A protein surface that mixes exposed hydrocarbon with charged groups poses a chemical problem: covering the greasy parts also strips water from the nearby charges, which then need new partners. This site on the acyl carrier protein of Mycobacteroides is such a surface, with leucines and valines set among acidic residues and arginine, mostly on helices.

The target sequence was: MKGTLIPMSNLLSYDQVHTIVREELAEVLGIETEEVTTAPMADQGVESLDIVELRRNLESKFRVTFPRSNVLSALADELGGKDRVYDAEGRITKLAEGALYQSAFGYTADDFQAGAWPHEVSGSTTTAHWASIAHRLLNPSAGPVTGDELLVADVRETLTQANSAVA

The starting design, a 64-residue minibinder, was: MRTIKVEFRGKIYEFNVDDRGKGTAKVEGMTRSEFRSLLSYIYDNYSGLSEDELLSFRYEFRSR

Modelled complex:
Amino acid sequence: MKGTLIPMSNLLSYDQVHTIVREELAEVLGIETEEVTTAPMADQGVESLDIVELRRNLESKFRVTFPRSNVLSALADELGGKDRVYDAEGRITKLAEGALYQSAFGYTADDFQAGAWPHEVSGSTTTAHWASIAHRLLNPSAGPVTGDELLVADVRETLTQANSAVA
Amino acid sequence: MRTIKVEFRGKIYEFNVDDRGKGTAKVEGMTRSEFRSLLSYIYDNYSGLSEDELLSFRYEFRSR
């Protein structure tokens, strides 16, 4: 570290990553970057195929592999079923909320209410959440090399913490 | 060659796709915004067109 002469020009900060995400979303939608807001992407007219295109554009630009799954599905897979992910009504459990808060997407309690429906979680997703996961993938510190591997690692950490708290 | 018919907002649209994933969509008079929504609806509700095929139709429409 001693003797670093200049910043690495290819290192991206979170803010630089977020700017690129906003630029790519604007391109997908055919709007100006300044029209992209901090509101949930769903509230800006972003639809499922727009997300597919955004993901592909970002993968190409950053040379990373974004997740194809989501936190709730990854949690269900790790648990071997949905019974601890969703309650009897189909709302997310406190365990699922914890997995969302600990995920590379960086959801917070401000993004959705306790006991949200799954569509309210996906509907709360912003360009900042995508920048968070992109930034994690660009700066791997601990082994996961793809977005889906990162989701599994995050979910496993959540389950480890939950089991320790009970024990 | 395969043909996929999709009902969307009360109208039927036809997509024809060859074995190479190239094809045509009969969507005369749709705006870019309307076509975006149609393709997302297909993505959400049908497994007959792949992501690559849907994006190909989307790129083709933009180039018109």

All structures here came from modelling, and the effects on binding were predicted from those structures, not measured. Each mutant was made from the running best, initially the starting design, and compared with it. Mutations always refer to the binder.

S40W+Y43H was predicted to destabilize the complex severely. In the binder's first helix, Ser40 had rested against target Glu47 and hydrogen-bonded to the backbone of target Leu49, while Tyr43 had covered target Ser48, Leu49 and Val52. The mutant could not be placed reliably. Tryptophan may have been too bulky so near the target backbone, though the two mutations were not separated.

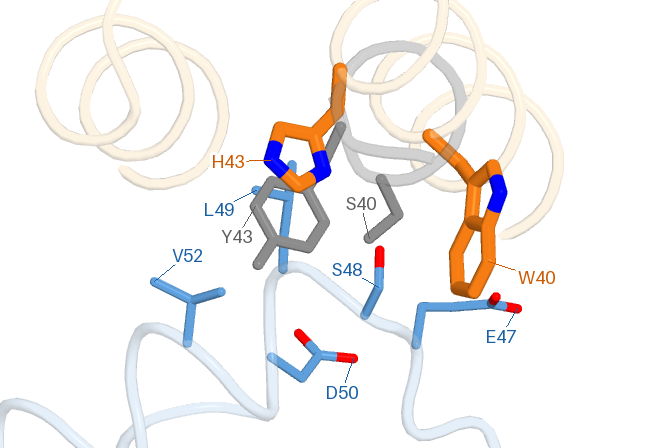
S40W+Y43H near target Glu47, Ser48, Leu49 and Val52, with old side chains in gray, new ones in orange and target residues in blue. Only one of the repeated predictions is pictured each time, with dashes for its possible hydrogen bonds; a bond that most other predictions lack is treated as absent in the text.

With S37N+L55F, predicted affinity decreased. Binder Ser37 had hydrogen-bonded to target Glu47, which asparagine only grazed. In the binder's second helix, Phe55 kept leucine's contacts with target Leu49, Glu53 and Arg56 and added Val52, so broader packing did not guarantee a better result.

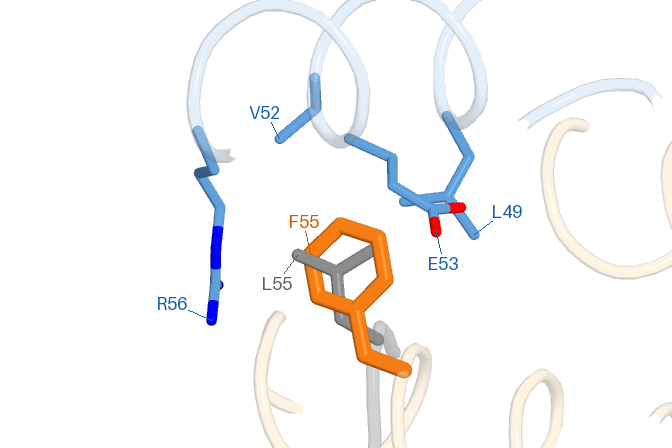
L55F beside target Leu49, Val52, Glu53 and Arg56.

E51K+R62Y was computed to be strongly unfavorable. Binder Glu51 had formed salt bridges with target Arg55 and Arg56, whereas lysine brought a positive charge close to Arg56. Binder Tyr62 kept arginine's hydrogen bond to the backbone of target Val28 but lost its salt bridge to Glu53. Both mutations spoiled charge pairing along the second helix, and either could have been costly.

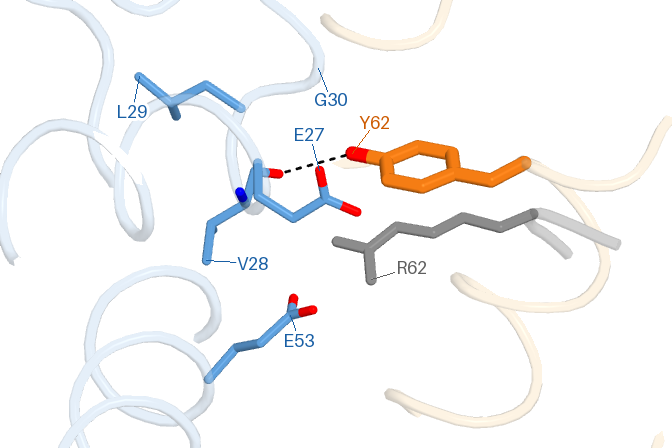
R62Y near target Val28 and Glu53.

Y59T left predicted affinity essentially unchanged. Tyr59, in the binder's second helix, had only brushed target Glu53 and Asn57, and threonine made no lasting contact. There was apparently little to lose, and the mutation was not kept.

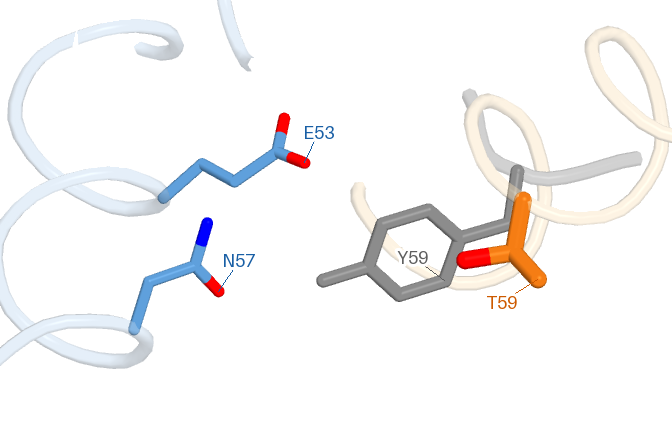
Y59T with target Glu53 and Asn57.

R62L was predicted to destabilize the complex. Leucine could supply neither the hydrogen bond to the backbone of target Val28 nor the salt bridge to target Glu53, and it scarcely reached Val28. This single mutation suggested that the polar, charged tip of binder Arg62 was useful.

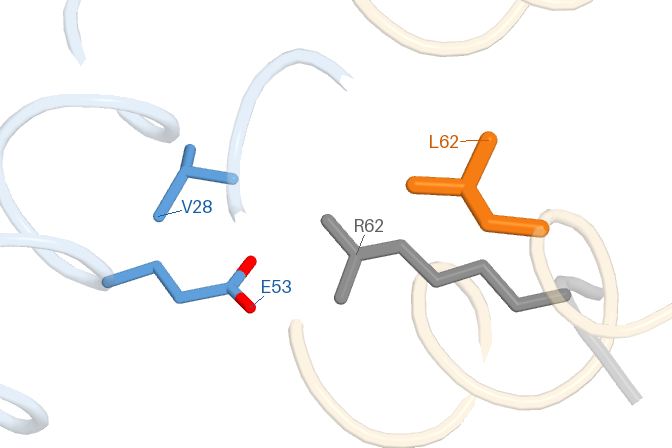
R62L with target Val28 and Glu53.

Predicted affinity decreased sharply for L39G+R58E. Binder Leu39 and Arg58 had both pressed against target Leu49, and Arg58 had paired with target Asp50 and Glu53. No dependable bound arrangement emerged. Glutamate would probably repel those acids, while glycine removes packing and tends to loosen a helix.

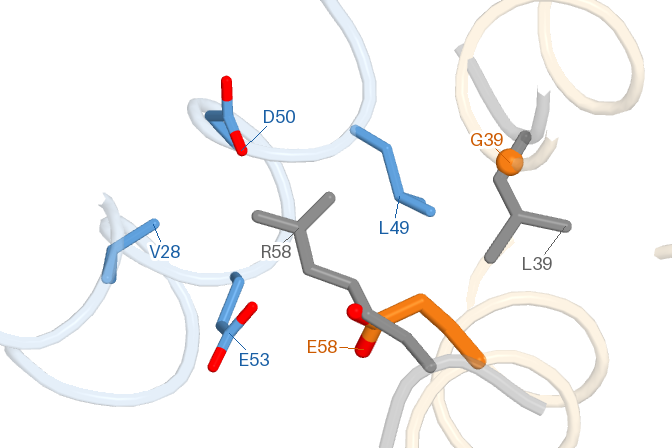
L39G+R58E near target Leu49, Asp50 and Glu53.

S37Y+L55I was computed to be roughly neutral and was not retained. Binder Tyr37 gave up serine's hydrogen bond to target Glu47, while Ile55 preserved leucine's contacts and added target Val52. Binder Tyr59 also gained a hydrogen bond to target Asn57. These changes may have been individually small, or may have cancelled.

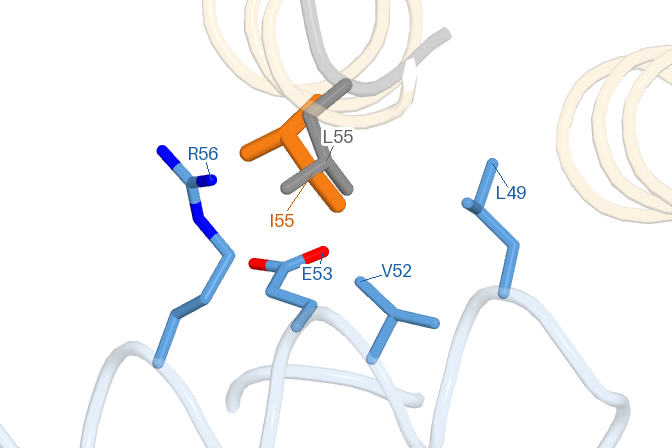
L55I beside target Leu49, Val52, Glu53 and Arg56.

D52E made no appreciable difference to predicted affinity and was set aside. Asp52, in the binder's second helix, had formed a salt bridge with target Arg56, but the longer glutamate held no steady contact. That bridge seemed to be worth little, as is common for ion pairs exposed to water.

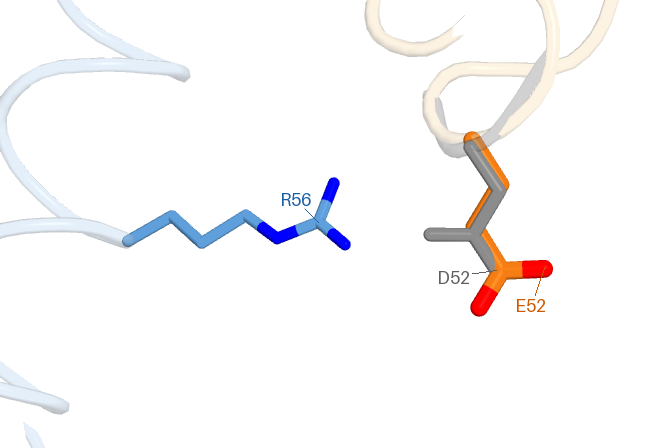
D52E with target Arg56.

For R32E+Y43N, the predicted stability of the complex stayed about level, and the running best stood. Binder Arg32 lost only a glancing contact with target Gly30. Binder Asn43 exchanged tyrosine's broad packing for a hydrogen bond to target Ser48, and binder Leu55 picked up target Val52, perhaps in compensation. The bridge from binder Glu51 to target Arg56 also disappeared.

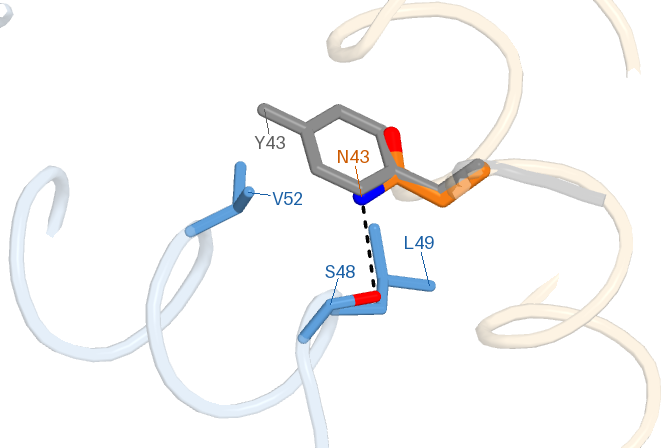
Y43N beside target Ser48, Leu49 and Val52.

R36E+S37G was computed to be highly unfavorable. From the binder's first helix, Arg36 had hydrogen-bonded to the backbone of target Gly45 and paired with Asp50. Neither new residue held the target, and the hydrogen bonds from binder Ser40 to target Leu49 and binder Asp44 to target Ser48 vanished too. Since losing the Ser37 hydrogen bond had been tolerated once, charge reversal beside an acid was the likelier cause, though glycine may have contributed.

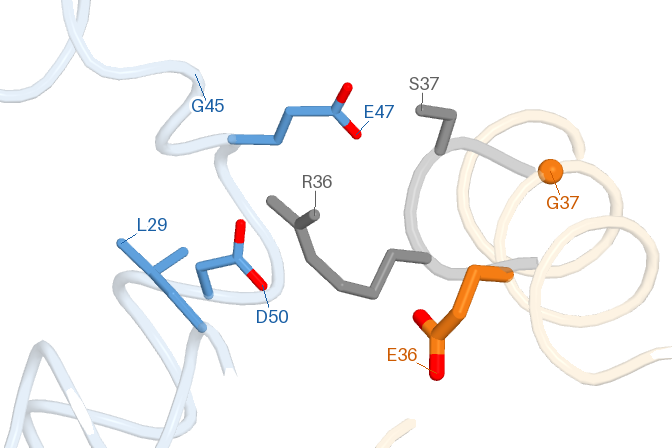
R36E+S37G near target Gly45, Glu47 and Asp50.

L39M+D52E had little effect on predicted affinity and was not carried forward. Binder Met39 lay against target Leu49 as leucine had, suggesting that another flexible hydrophobic side chain could serve. This time binder Glu52 retained the bridge to target Arg56, with no evident benefit.

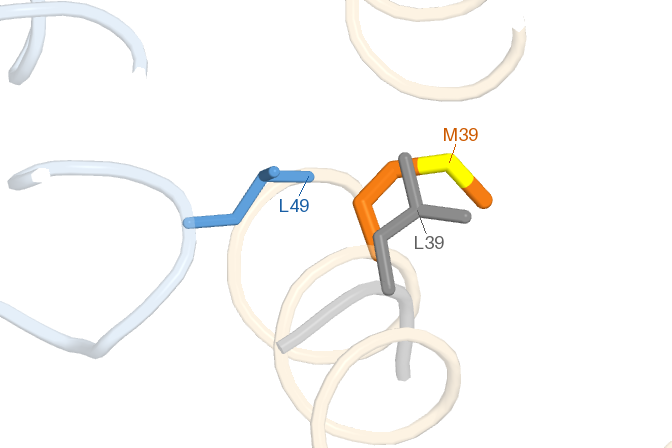
L39M beside target Leu49.

L39V+E51D was predicted to destabilize the complex greatly. Both mutations shortened a binder side chain, one that had reached target Leu49 and one that had reached target Val52, Arg55 and Arg56. Lost reach or poorer helix formation could have been responsible, but the mutant's placement was too uncertain to tell.

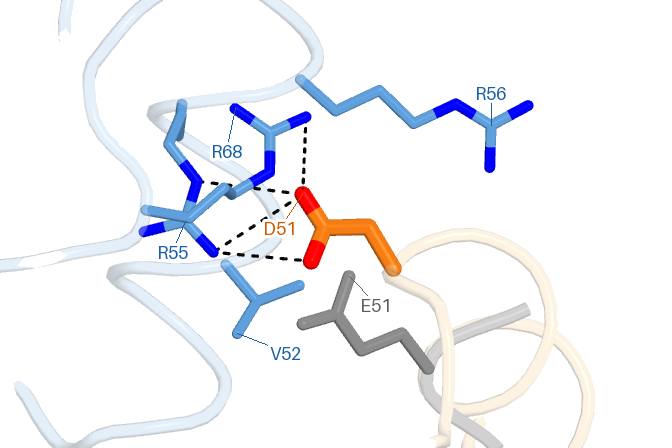
E51D near target Val52, Arg55 and Arg56.

With G48E+L49F, predicted affinity increased, and this mutant became the running best. Both positions lay in the loop between the binder's helices, and neither held a steady target contact before or after. The only contact change was loss of the bridge from binder Glu51 to target Arg56, so the contacts did not explain the gain. An effect on loop shape was one possibility.

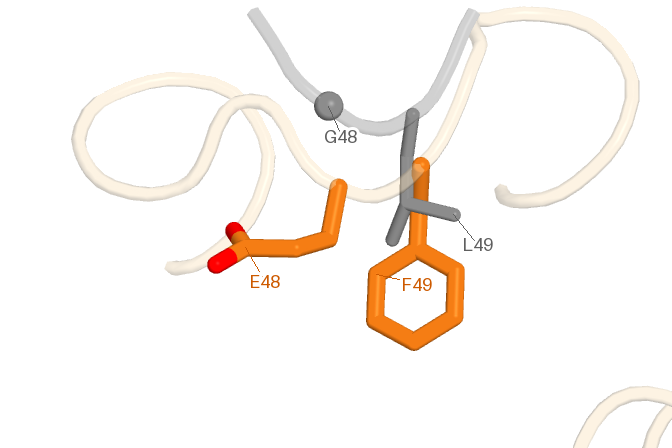
G48E+L49F in the binder's loop, with no target residue near enough to draw.

L54I caused a large decrease in predicted affinity. Leu54, in the binder's second helix, had nestled against target Leu49, and the mutant had no trustworthy bound structure. Isoleucine is equally hydrophobic but branches closer to the backbone, so shape probably mattered here.

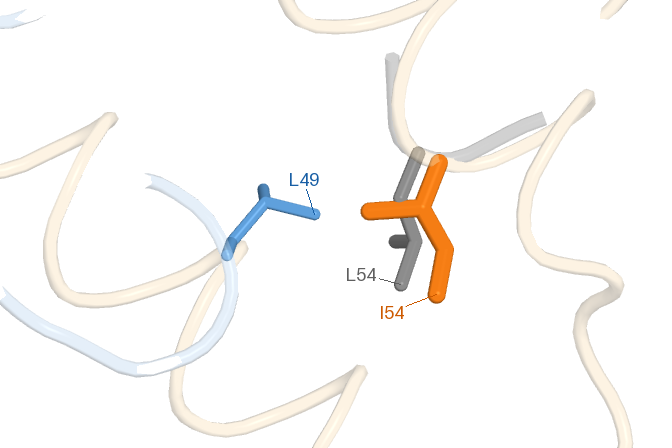
L54I beside target Leu49.

R36K+L54F was computed to be unfavorable. Binder Lys36 kept the bonds to target Gly45 and Asp50, but leaned on Glu47 instead of Leu29 and Asp50. Binder Phe54 still met target Leu49, while binder Leu55 lost its packing there and Ser40 its hydrogen bond. Preserving charge and hydrophobicity apparently did not preserve the fit.

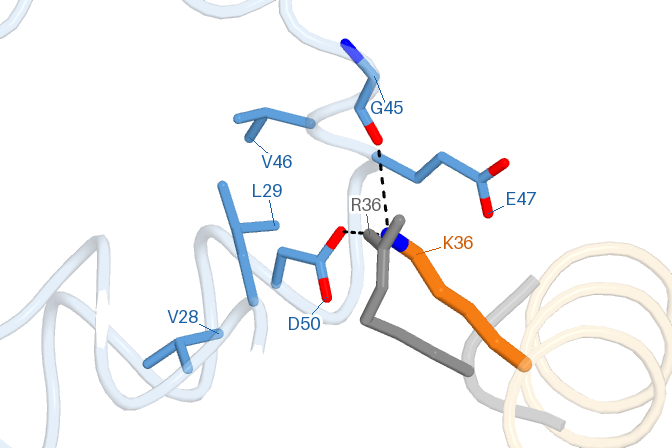
R36K among target Leu29, Gly45, Glu47 and Asp50.

R58P was predicted to destabilize the complex markedly. Proline made none of arginine's contacts with target Leu49, Asp50 and Glu53, and binder Arg62 lost its hydrogen bond to target Val28. Besides removing the charge, proline probably distorted the second helix, since it lacks a backbone amide hydrogen.

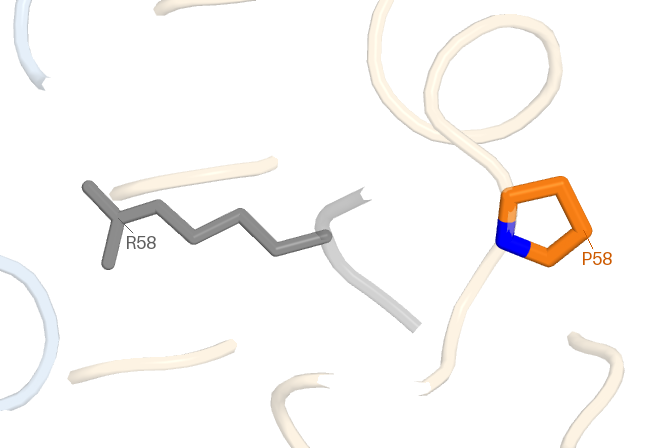
R58P, with the old binder laid onto the new pose and no target residue near enough to draw.

S40N was computed to be favorable and joined the loop mutations in the running best. Like serine, binder Asn40 touched target Glu47 and hydrogen-bonded to the Leu49 backbone. It also packed against target Leu49 and bonded to both the backbone and side chain of Asp50, so the longer amide plausibly satisfied more polar groups. Elsewhere, binder Arg32 gained a salt bridge to target Glu27. Binder Ser37, Leu39 and Asp44 lost their earlier contacts, and Asp44 came near the like-charged target Glu47.

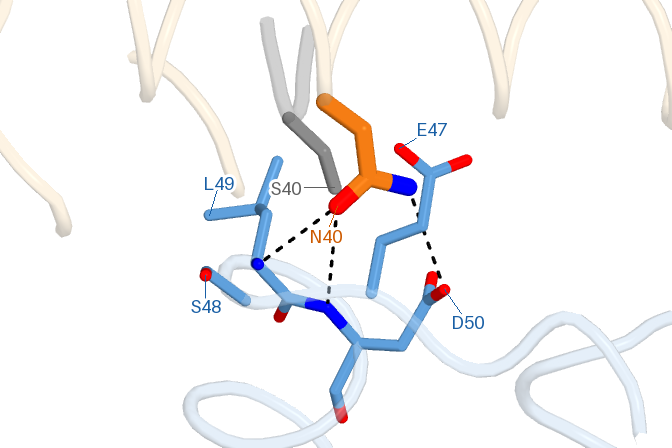
S40N with target Glu47, Ser48, Leu49 and Asp50.

Predicted affinity decreased steeply with R58W. Arginine had bridged target Asp50 and Glu53 and lain against Leu49, whereas tryptophan merely skimmed Glu53. Binder Arg36 picked up target Glu53, but binder Arg32 lost target Glu27. Like the glutamate and proline variants, this pointed to a need for positive charge at binder position 58.

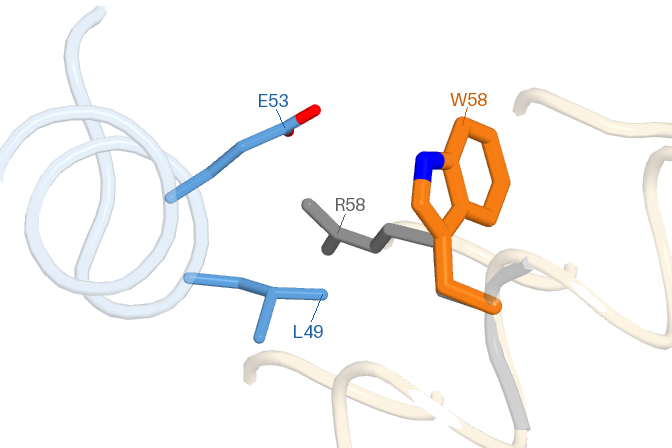
R58W near target Leu49 and Glu53, with the old binder laid onto the new pose.

R36K+L54I was computed to be very unfavorable. Binder Lys36 kept the bonds to target Gly45 and Asp50 and added a bridge to Glu47, but no longer touched Leu29. Binder Ile54 still contacted target Leu49, and binder Asn40 lost its bond to the backbone of target Asp50. L54I alone had already been very costly, so lysine's share remained uncertain.

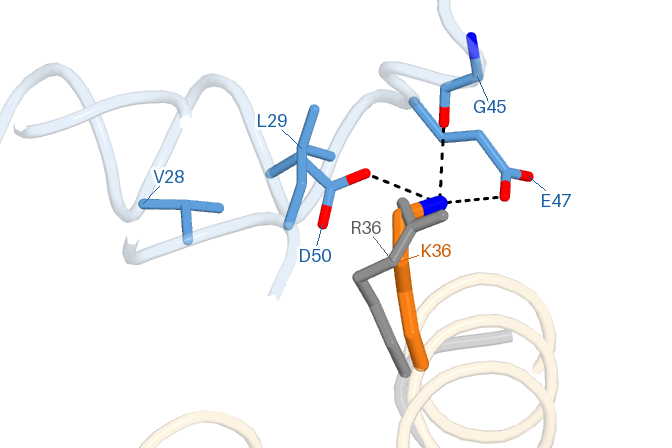
R36K near target Leu29, Gly45, Glu47 and Asp50.

The best design overall carried S40N+G48E+L49F, with a confidently modelled interface and predicted affinity far above that of the start. Its sequence was: MRTIKVEFRGKIYEFNVDDRGKGTAKVEGMTRSEFRSLLNYIYDNYSEFSEDELLSFRYEFRSR

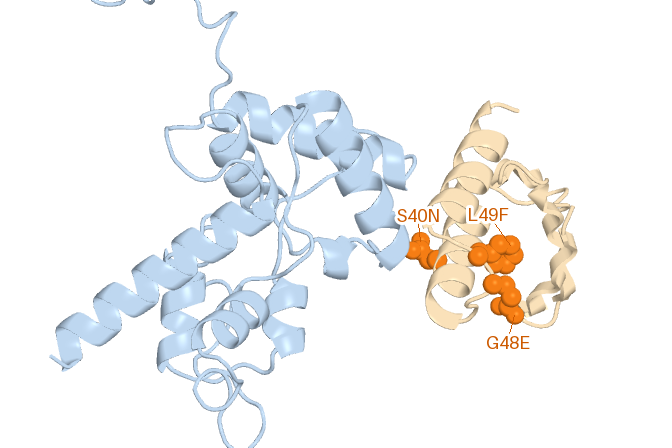
The final complex, with the target in pale blue, the binder in pale orange and side chains that differ from the start as orange spheres.

The predictions favored a binder that surrounded target Leu49 with well-fitted side chains and met the neighboring acids with positive charge. On the binder, that meant leucine at 54, supported by packing from 43 and 55, and arginines at 36, 58 and 62 facing target Asp50 and Glu53. They also favored asparagine at binder position 40, bonding to the target backbone, and the binder loop pair Glu48 and Phe49, whose benefit went unexplained.

Binder positions 32, 37, 39, 43, 52, 55 and 59 each tolerated at least one substitution. The changes to avoid were replacing the three central arginines and putting isoleucine at 54. On the weaker evidence of paired mutations, the predictions also disfavored great bulk at 40, shorter side chains at 39 and positive charge at 51.